Client: The target is a Rieske domain-containing protein: MDYFKIAKINDFKDKHIKSFSIFGKKIGIIQHKDKKFSGIEVSCKHQGADLTAGKIEGTIATCHRHQWKYDLDTGKCLTNDSPDLRKYDVQVRGEDIYISFLPQE

The starting minibinder is: NNLLSREEVFQEMLRFNARIGDPGNSEAERHRLYRELLRLLRDNGKEDLFAIVLENSPESPDGDFVRDQVRENYPKAYRRIMQ

Here is the predicted structure of the unmutated complex.
């Protein structure tokens, strides 16, 4: 089981979602209202735009390019026939946030 | 003769990730760094970790390059990952 440190909890004091580039893929780390963290791909499947640069309302991200909408909780595209965004397992260890780069099924 | 441990190899992968992500890189520089990363993994007996690199490479010329490098230069590892 391979986990990488990707962030610190304190990195989210001002912003509840942050995008990270990992080997060219953009992965979002989300702090939820219950203070739990989740990980999800935030590269729009249409043209690869960073979904965190667009509008995010609740769990719904709207890509600023062509207005494709994804539910960041499930990974599903709500507006178009699109592959799901990949979800990643995230663990808090002390003050640190770790991610597995083997995505969930 | 001392191979890096799996934890030490992960630390090197994080360093490569940071270098590859430098916005100042040309495509050629990123591709060179990917080749060096793959070589590091092979040299330390960690070719199973090619799966992490391949899984997270994007649908882009960089991702195509990495997949081609593993397929051409590390075919046994590639077959194991893709089976």
């Amino acid at each position: 089981m391979d986990y990488f440190k990707i962030a610190k909890i304190n990195d989210f004091k001002d912003k509840h979602i942050k995008s990270f580039s990992i080997f060219g893929k953009k992965i979002g780390i989300i702090q939820h209202k219950d203070k739990k963290f989740s990980g999800i791909e935030v590269s729009c499947k249409h043209q690869g735009a960073d979904l965190t640069a667009g509008k995010i309302e609740g769990t719904i991200a709207t890509c600023h390019r062509h207005q494709w909408k994804y539910d960041l909780d499930t990974g599903k595209c709500l507006t178009n026939d699109s592959p799901d965004l990949r979800k990643y397992d995230v663990q808090v260890r002390g003050e640190d946030i770790y991610i597995s780069f083997l995505p969930q099924e | 003769n001392n191979l890096l441990s799996r934890e030490e190899v992960f630390q090197e992968m994080l360093r490569f990730n940071a270098r590859i992500g430098d916005p100042g890189n040309s495509e050629a520089e990123r591709h060179r760094l990917y080749r060096e990363l793959l070589r590091l993994l092979r040299d330390n007996g960690k070719e199973d970790l090619f799966a992490i690199v391949l899984e997270n490479s994007p649908e882009s010329p960089d991702g195509d390059f990495v997949r081609d490098q593993v397929r051409e230069n590390y075919p046994k590892a590639y077959r194991r990952i893709m089976q």

Consultant: All the structures and binding outcomes here are computed estimates, not measurements.

Client: Do M13→I and I20→E make this binder stickier to the target?

Consultant: No, it is predicted to be far less sticky. Binder M13 in helix 1 rests against target F23, and I20 grazes it. The mutant has no reliable placement, so I can only infer that branching or charge suits that ring poorly. The starting design remains the template, our best so far.

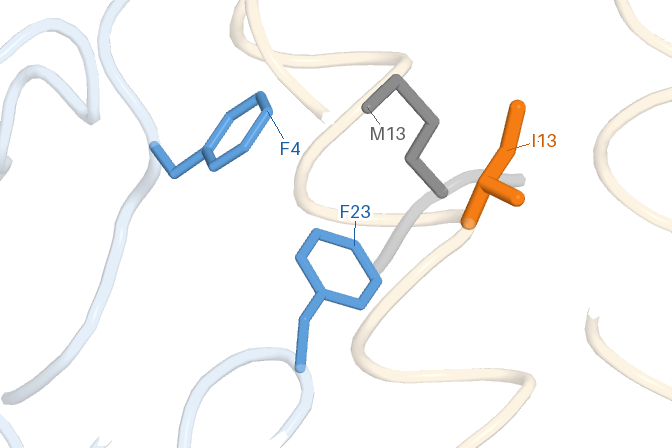
M13→I overlaid on the template's pose near target F4 and F23, with the old side chain gray, the new one orange and target residues blue. Here and below, any dashes link polar atoms that lie close in one sampled model; only those that persist from model to model count as bonds in the text.

Client: True or false: the F10→K, L37→F mutant and the template bind about equally?

Consultant: False; predicted binding is far better. K10 in helix 1 still lies against target D2 and F4, adding a salt bridge to D2 and a hydrogen bond to the target's Y3 backbone. Lysine offers both a greasy stem and a charged tip. Binder F37 in helix 2 keeps touching target F23, so either change may contribute. Both enter the template.

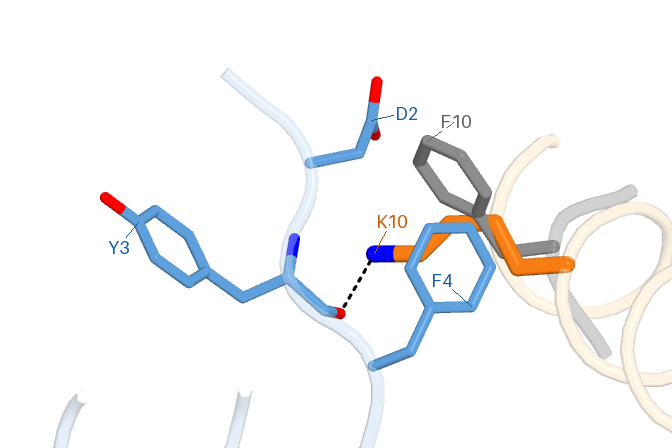
F10→K beside target D2, Y3 and F4.

Client: Are M13→L and N56→Y favourable or unfavourable for binding?

Consultant: Strongly unfavourable, by prediction. Y56 in helix 3 reaches a broad hydrophobic patch but loses asparagine's hydrogen bond to target Y88. The binder shifts, and its residues 10, 13 and 14 lose target F4. The bulky ring may gain its contacts at helix 1's expense.

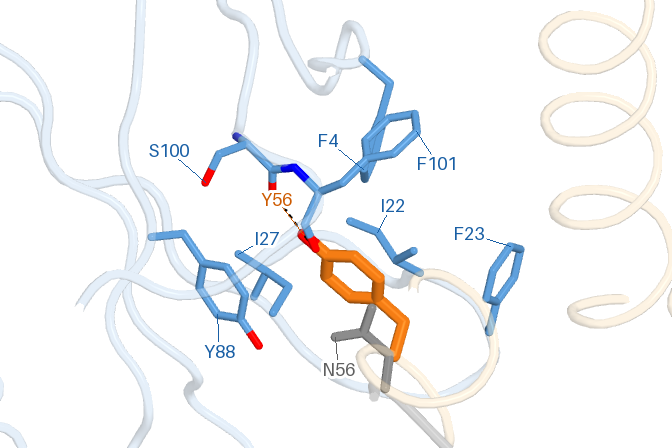
N56→Y among target I22, F23, Y88 and F101.

Client: Do I52→L and S57→V make it stickier?

Consultant: No, less sticky in the model. On helix 3, L52 loses isoleucine's contact with target F4, while position 57 goes from grazing target F23 to grazing K25. Binder K10 also loses its salt bridge. Side-chain shape at 52 may matter alongside greasiness.

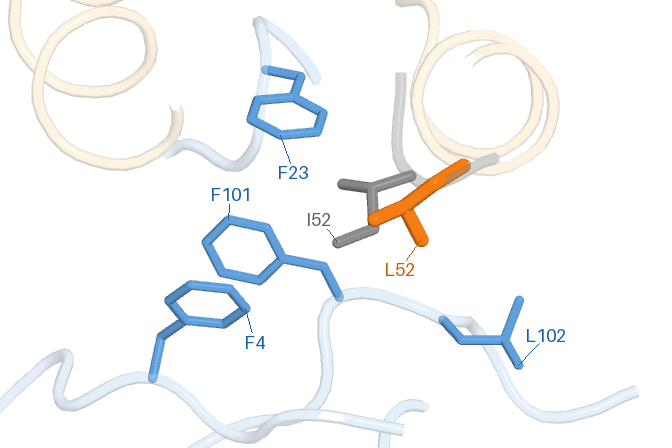
I52→L with target F4, F23, F101 and L102.

Client: Suppose I claim D64→P leaves binding about equal. True or false?

Consultant: False; the mutant is predicted to bind better. Neither residue, in helix 4, steadily touches the target. Elsewhere, binder E55 gains a salt bridge to target K25, and contacts around target F23 rearrange. Proline restricts the backbone, so the effect may be indirect. P64 joins the template.

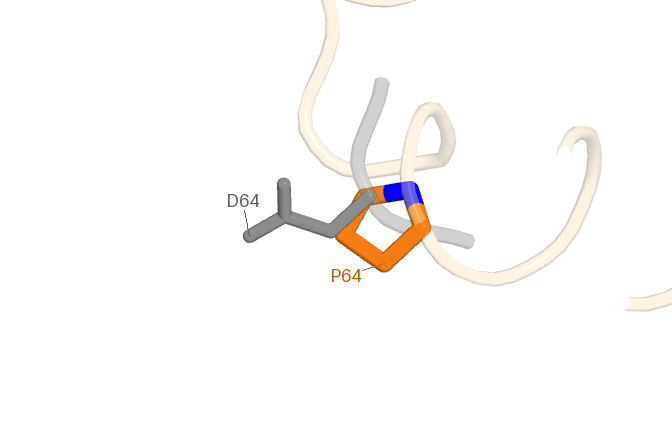
D64→P, with no target residue near enough to draw.

Client: State whether I52→T with N56→E is favourable.

Consultant: It is modelled as very unfavourable, with no dependable pose. In the template, I52 nestles against target F4, F101 and L102, and N56 hydrogen-bonds to the F101 backbone. Threonine is less hydrophobic and glutamate lacks asparagine's hydrogen-bond donor; either could be responsible.

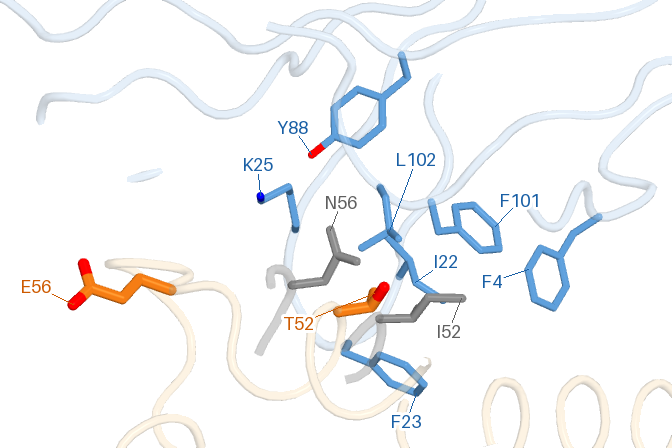
I52→T and N56→E overlaid on the template's pose near target F4, F23, F101 and L102.

Client: Is the binder stickier with V53→Y and E59→N?

Consultant: No, it is expected to be far less sticky, and its placement is uncertain. V53 in helix 3 touches target F23, while loop residue E59 pairs with target K45. Tyrosine may crowd the ring, and neutral asparagine cannot form that salt bridge.

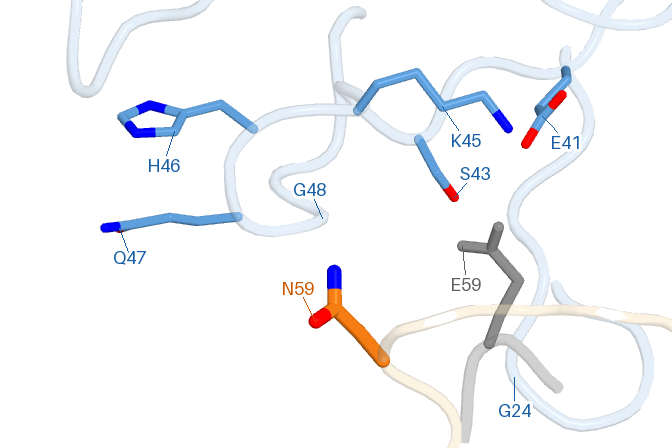
E59→N overlaid on the template's pose near target E41 and K45.

Client: The L14→R, N17→I mutant binds about as well as the template. True?

Consultant: False; predicted binding is far worse, with no convincing arrangement. On the template's helix 1, L14 covers target F4, and N17 hydrogen-bonds to the target backbone at S21 and F23. The changes put charge at a greasy contact and remove the bonding amide, both plausibly costly.

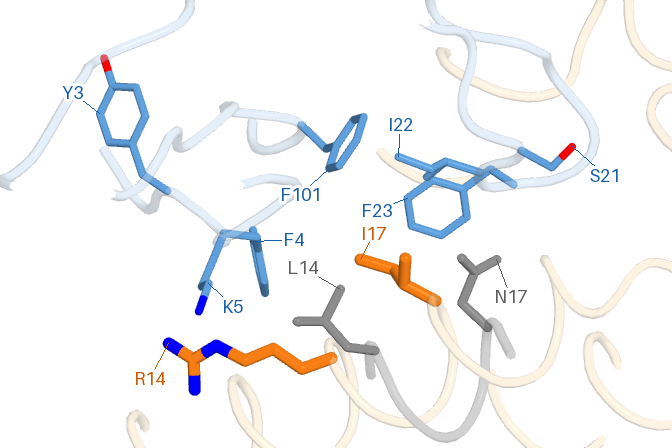
L14→R and N17→I near target F4, S21 and F23.

Client: Favourable or unfavourable: N17→F with N56→L?

Consultant: Heavily unfavourable in the prediction. Both new residues touch target F23 and F101, but the asparagines' side-chain hydrogen bonds vanish, and binder E55 loses its bonds to target K25. Hydrophobic contact seems a poor substitute for pairing with exposed target backbone.

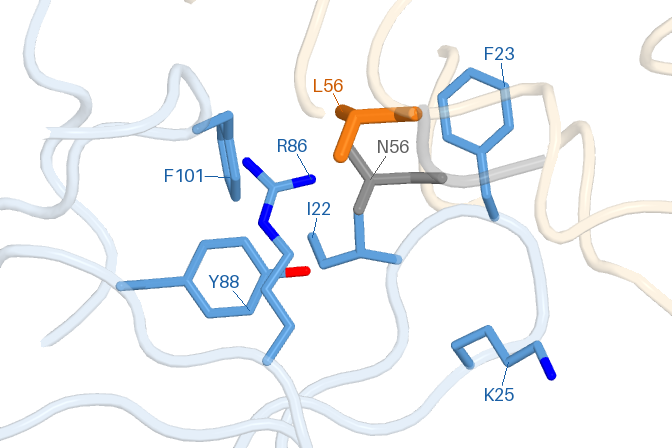
N56→L beside target F23, Y88 and F101.

Client: Would I52→V and N56→R make it stickier?

Consultant: No, computed binding is far weaker, without a trustworthy pose. Valine offers less bulk to target F4, F101 and L102. Arginine may be too long to reproduce N56's bond to the target backbone, and it brings positive charge near target K25.

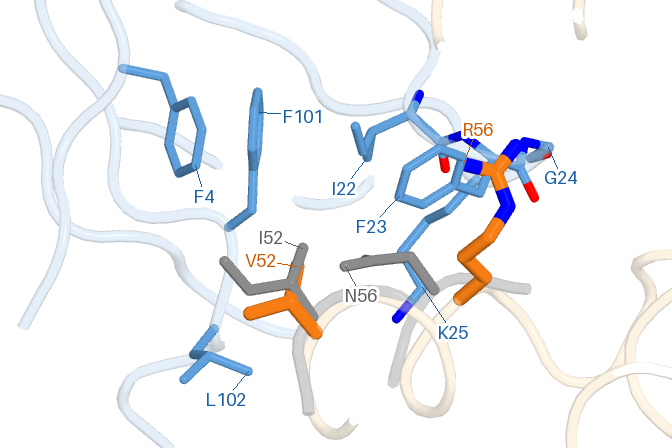
I52→V and N56→R overlaid on the template's pose near target F4, K25, F101 and L102.

Client: True or false: A51→V with E59→D leaves binding about the same?

Consultant: False; it is predicted to be far worse. V51 in helix 3 makes fuller contact with target L102 than alanine does, but D59 only brushes target K45, losing the salt bridge. Binder E55's bridge to target K25 also goes. Charge at 59 may be insufficient without glutamate's reach.

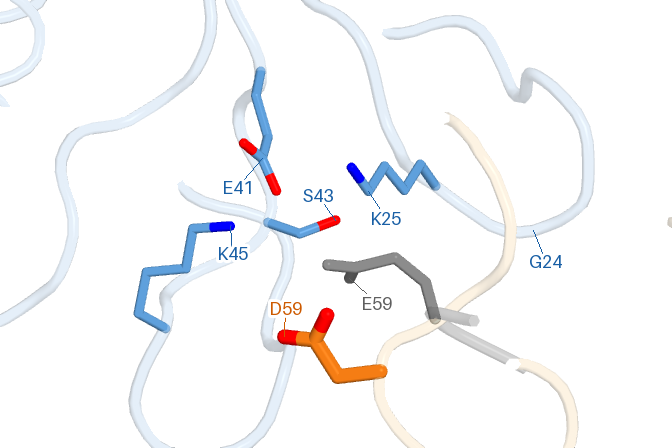
E59→D near target K25, E41 and K45.

Client: Is V53→F with S57→W favourable or unfavourable?

Consultant: The prediction is strongly unfavourable. F53 retains contact with target F23, and W57 leans on target F23 and K25, where serine hardly reaches. However, binder E55 loses its bonds to target K25 and its contact with P103, suggesting that the large rings disturb helix 3's seating.

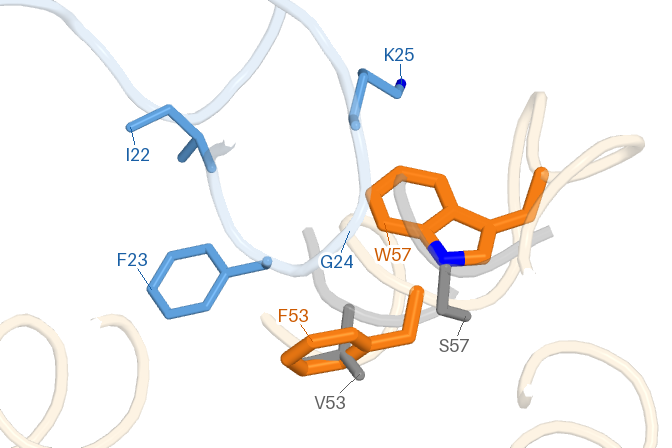
V53→F and S57→W near target F23 and K25, with the old binder overlaid on the new pose.

Client: Do F16→Y and V53→I make the binder stickier?

Consultant: Yes, stickier in the model. Position 16 in helix 1 lets go of target F23 and I53 stays against it, while binder I20, Y34 and I52 gain contact. The ring may be better enclosed, though neither change can take sole credit. Both enter the template.

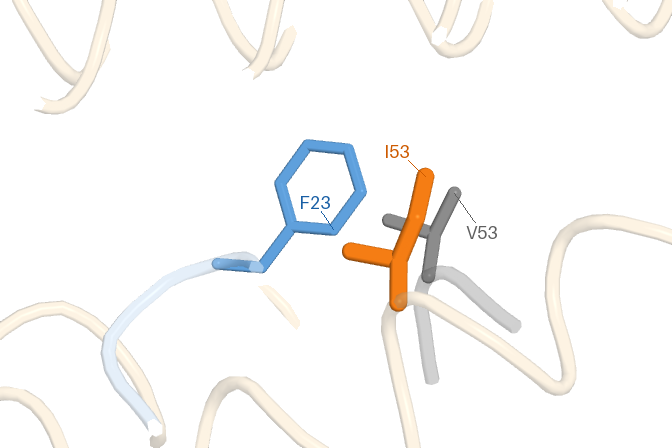
V53→I beside target F23.

Client: Claim: the E59→F mutant and the template bind about equally. True or false?

Consultant: False; expected binding is far worse, and no pose is reliable. Glutamate touches target K25 and pairs with K45, which apparently outweighs repulsion from nearby target E41. Phenylalanine cannot supply that charge, and here the loss traces to position 59 alone.

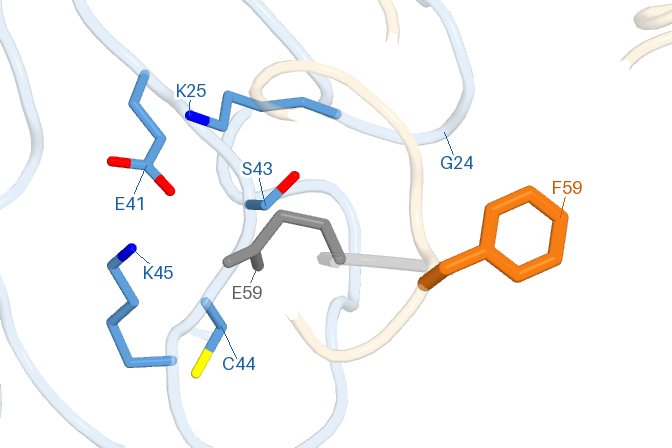
E59→F overlaid on the template's pose near target K25, E41 and K45.

Client: State whether N2→L with P58→A is favourable.

Consultant: It is predicted to be favourable. Neither position steadily contacts the target before or after. Yet binder Y34 and S57 gain hydrogen bonds to the target's F23 backbone, and binder S60 meets target G24. Removing proline may let the end of helix 3 settle differently, though L2 in the binder's opening loop could also contribute. The template takes both.

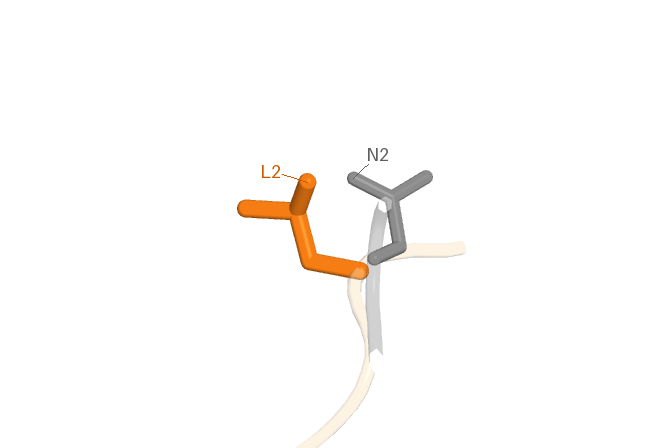
N2→L, with no target residue close enough to show.

Client: Does N17→F with E55→R make it stickier?

Consultant: No, far less sticky by prediction. F17 reaches target F4 and F101 but forfeits asparagine's hydrogen bonds. R55 in helix 3 trades salt bridges with target K25 and R86 for one with target E105. Binder E59 picks up the abandoned partners, apparently without making up the loss.

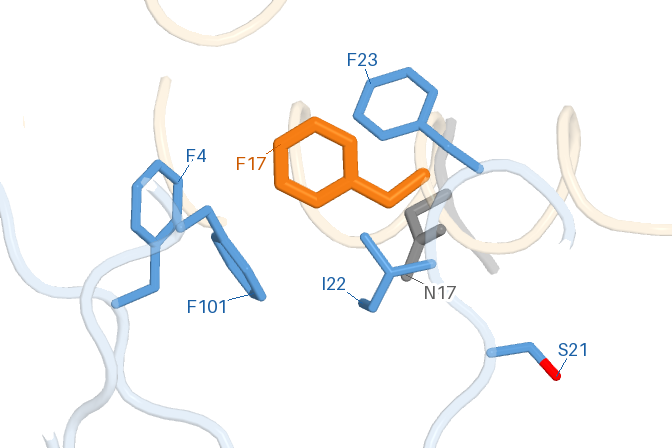
N17→F among target F4, S21, F23 and F101.

Client: The N17→L, I53→G mutant roughly matches the template. True or false?

Consultant: False; modelled binding is far worse, and the binder finds no settled position. Leucine resembles asparagine in size, but its side chain cannot hydrogen-bond to the target backbone at S21 and F23. Glycine removes a side chain that rests on target F23 and may also loosen helix 3.

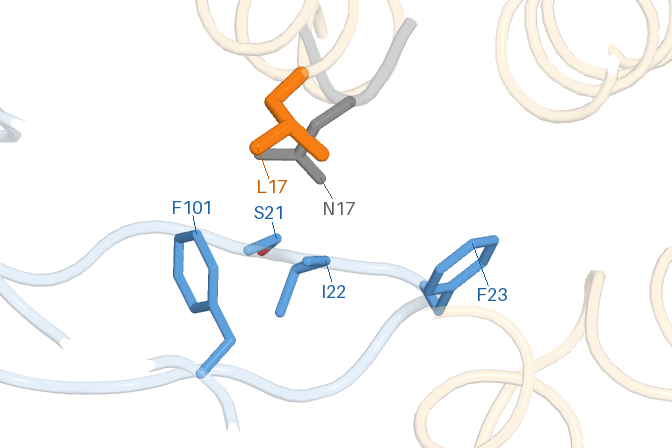
N17→L near target S21, I22, F23 and F101.

Client: Is K10→L with N17→F favourable or unfavourable?

Consultant: It is computed to be very unfavourable. L10 still touches target D2 and F4 but loses lysine's salt bridge and hydrogen bond. F17 bonds to target F23 through its own backbone, but the bond to target S21 disappears. Both changes sacrifice polar pairing, the likely cost.

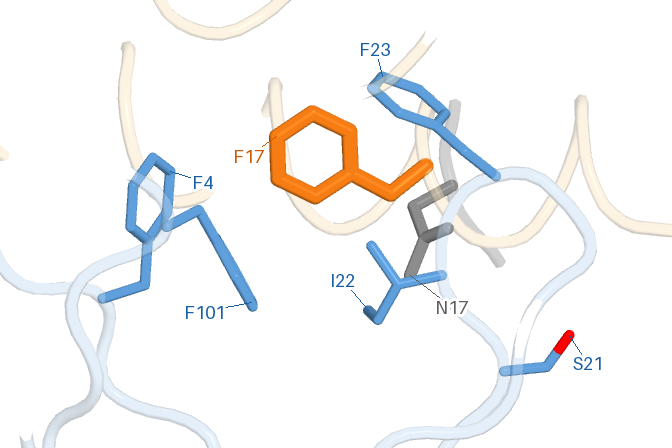
N17→F beside target F4, S21, I22, F23 and F101.

Client: Which design is best overall?

Consultant: The template carrying N2→L, F10→K, F16→Y, L37→F, V53→I, P58→A and D64→P. It is predicted to bind far better than the start, with a confidently modelled interface. Its sequence is: NLLLSREEVKQEMLRYNARIGDPGNSEAERHRLYREFLRLLRDNGKEDLFAIILENSAESPDGPFVRDQVRENYPKAYRRIMQ

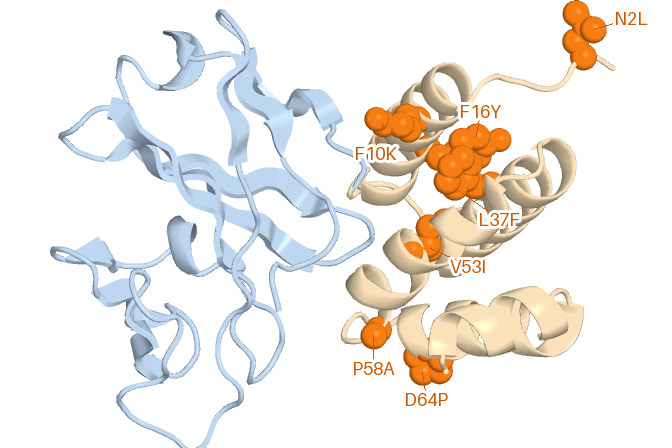
The whole final complex, with the target pale blue, the binder pale orange and the side chains that differ from the start as orange spheres.

Client: What does this target want from a binder?

Consultant: The predictions favour hydrophobic cover for target F4, F23, F101 and L102, supplied by medium-sized side chains at binder M13, L14, I20, I52 and I53. Among these they favour precise polar partners: asparagines at binder 17 and 56 and tyrosine at 34, all bonding to target backbone. They also favour matched charges, with binder R6 and K10 facing target D2, binder E55 facing target K25 and R86, and binder E59 reaching target K45.

They disfavour mutants that replace either asparagine, shrink I52, put aromatic rings or glycine at 53, reverse the charge at 55, or shorten or neutralise E59. Most of those changes come in pairs, so individual blame is tentative. Positions without steady target contact also deserve attention, since D64→P alone improves predicted binding.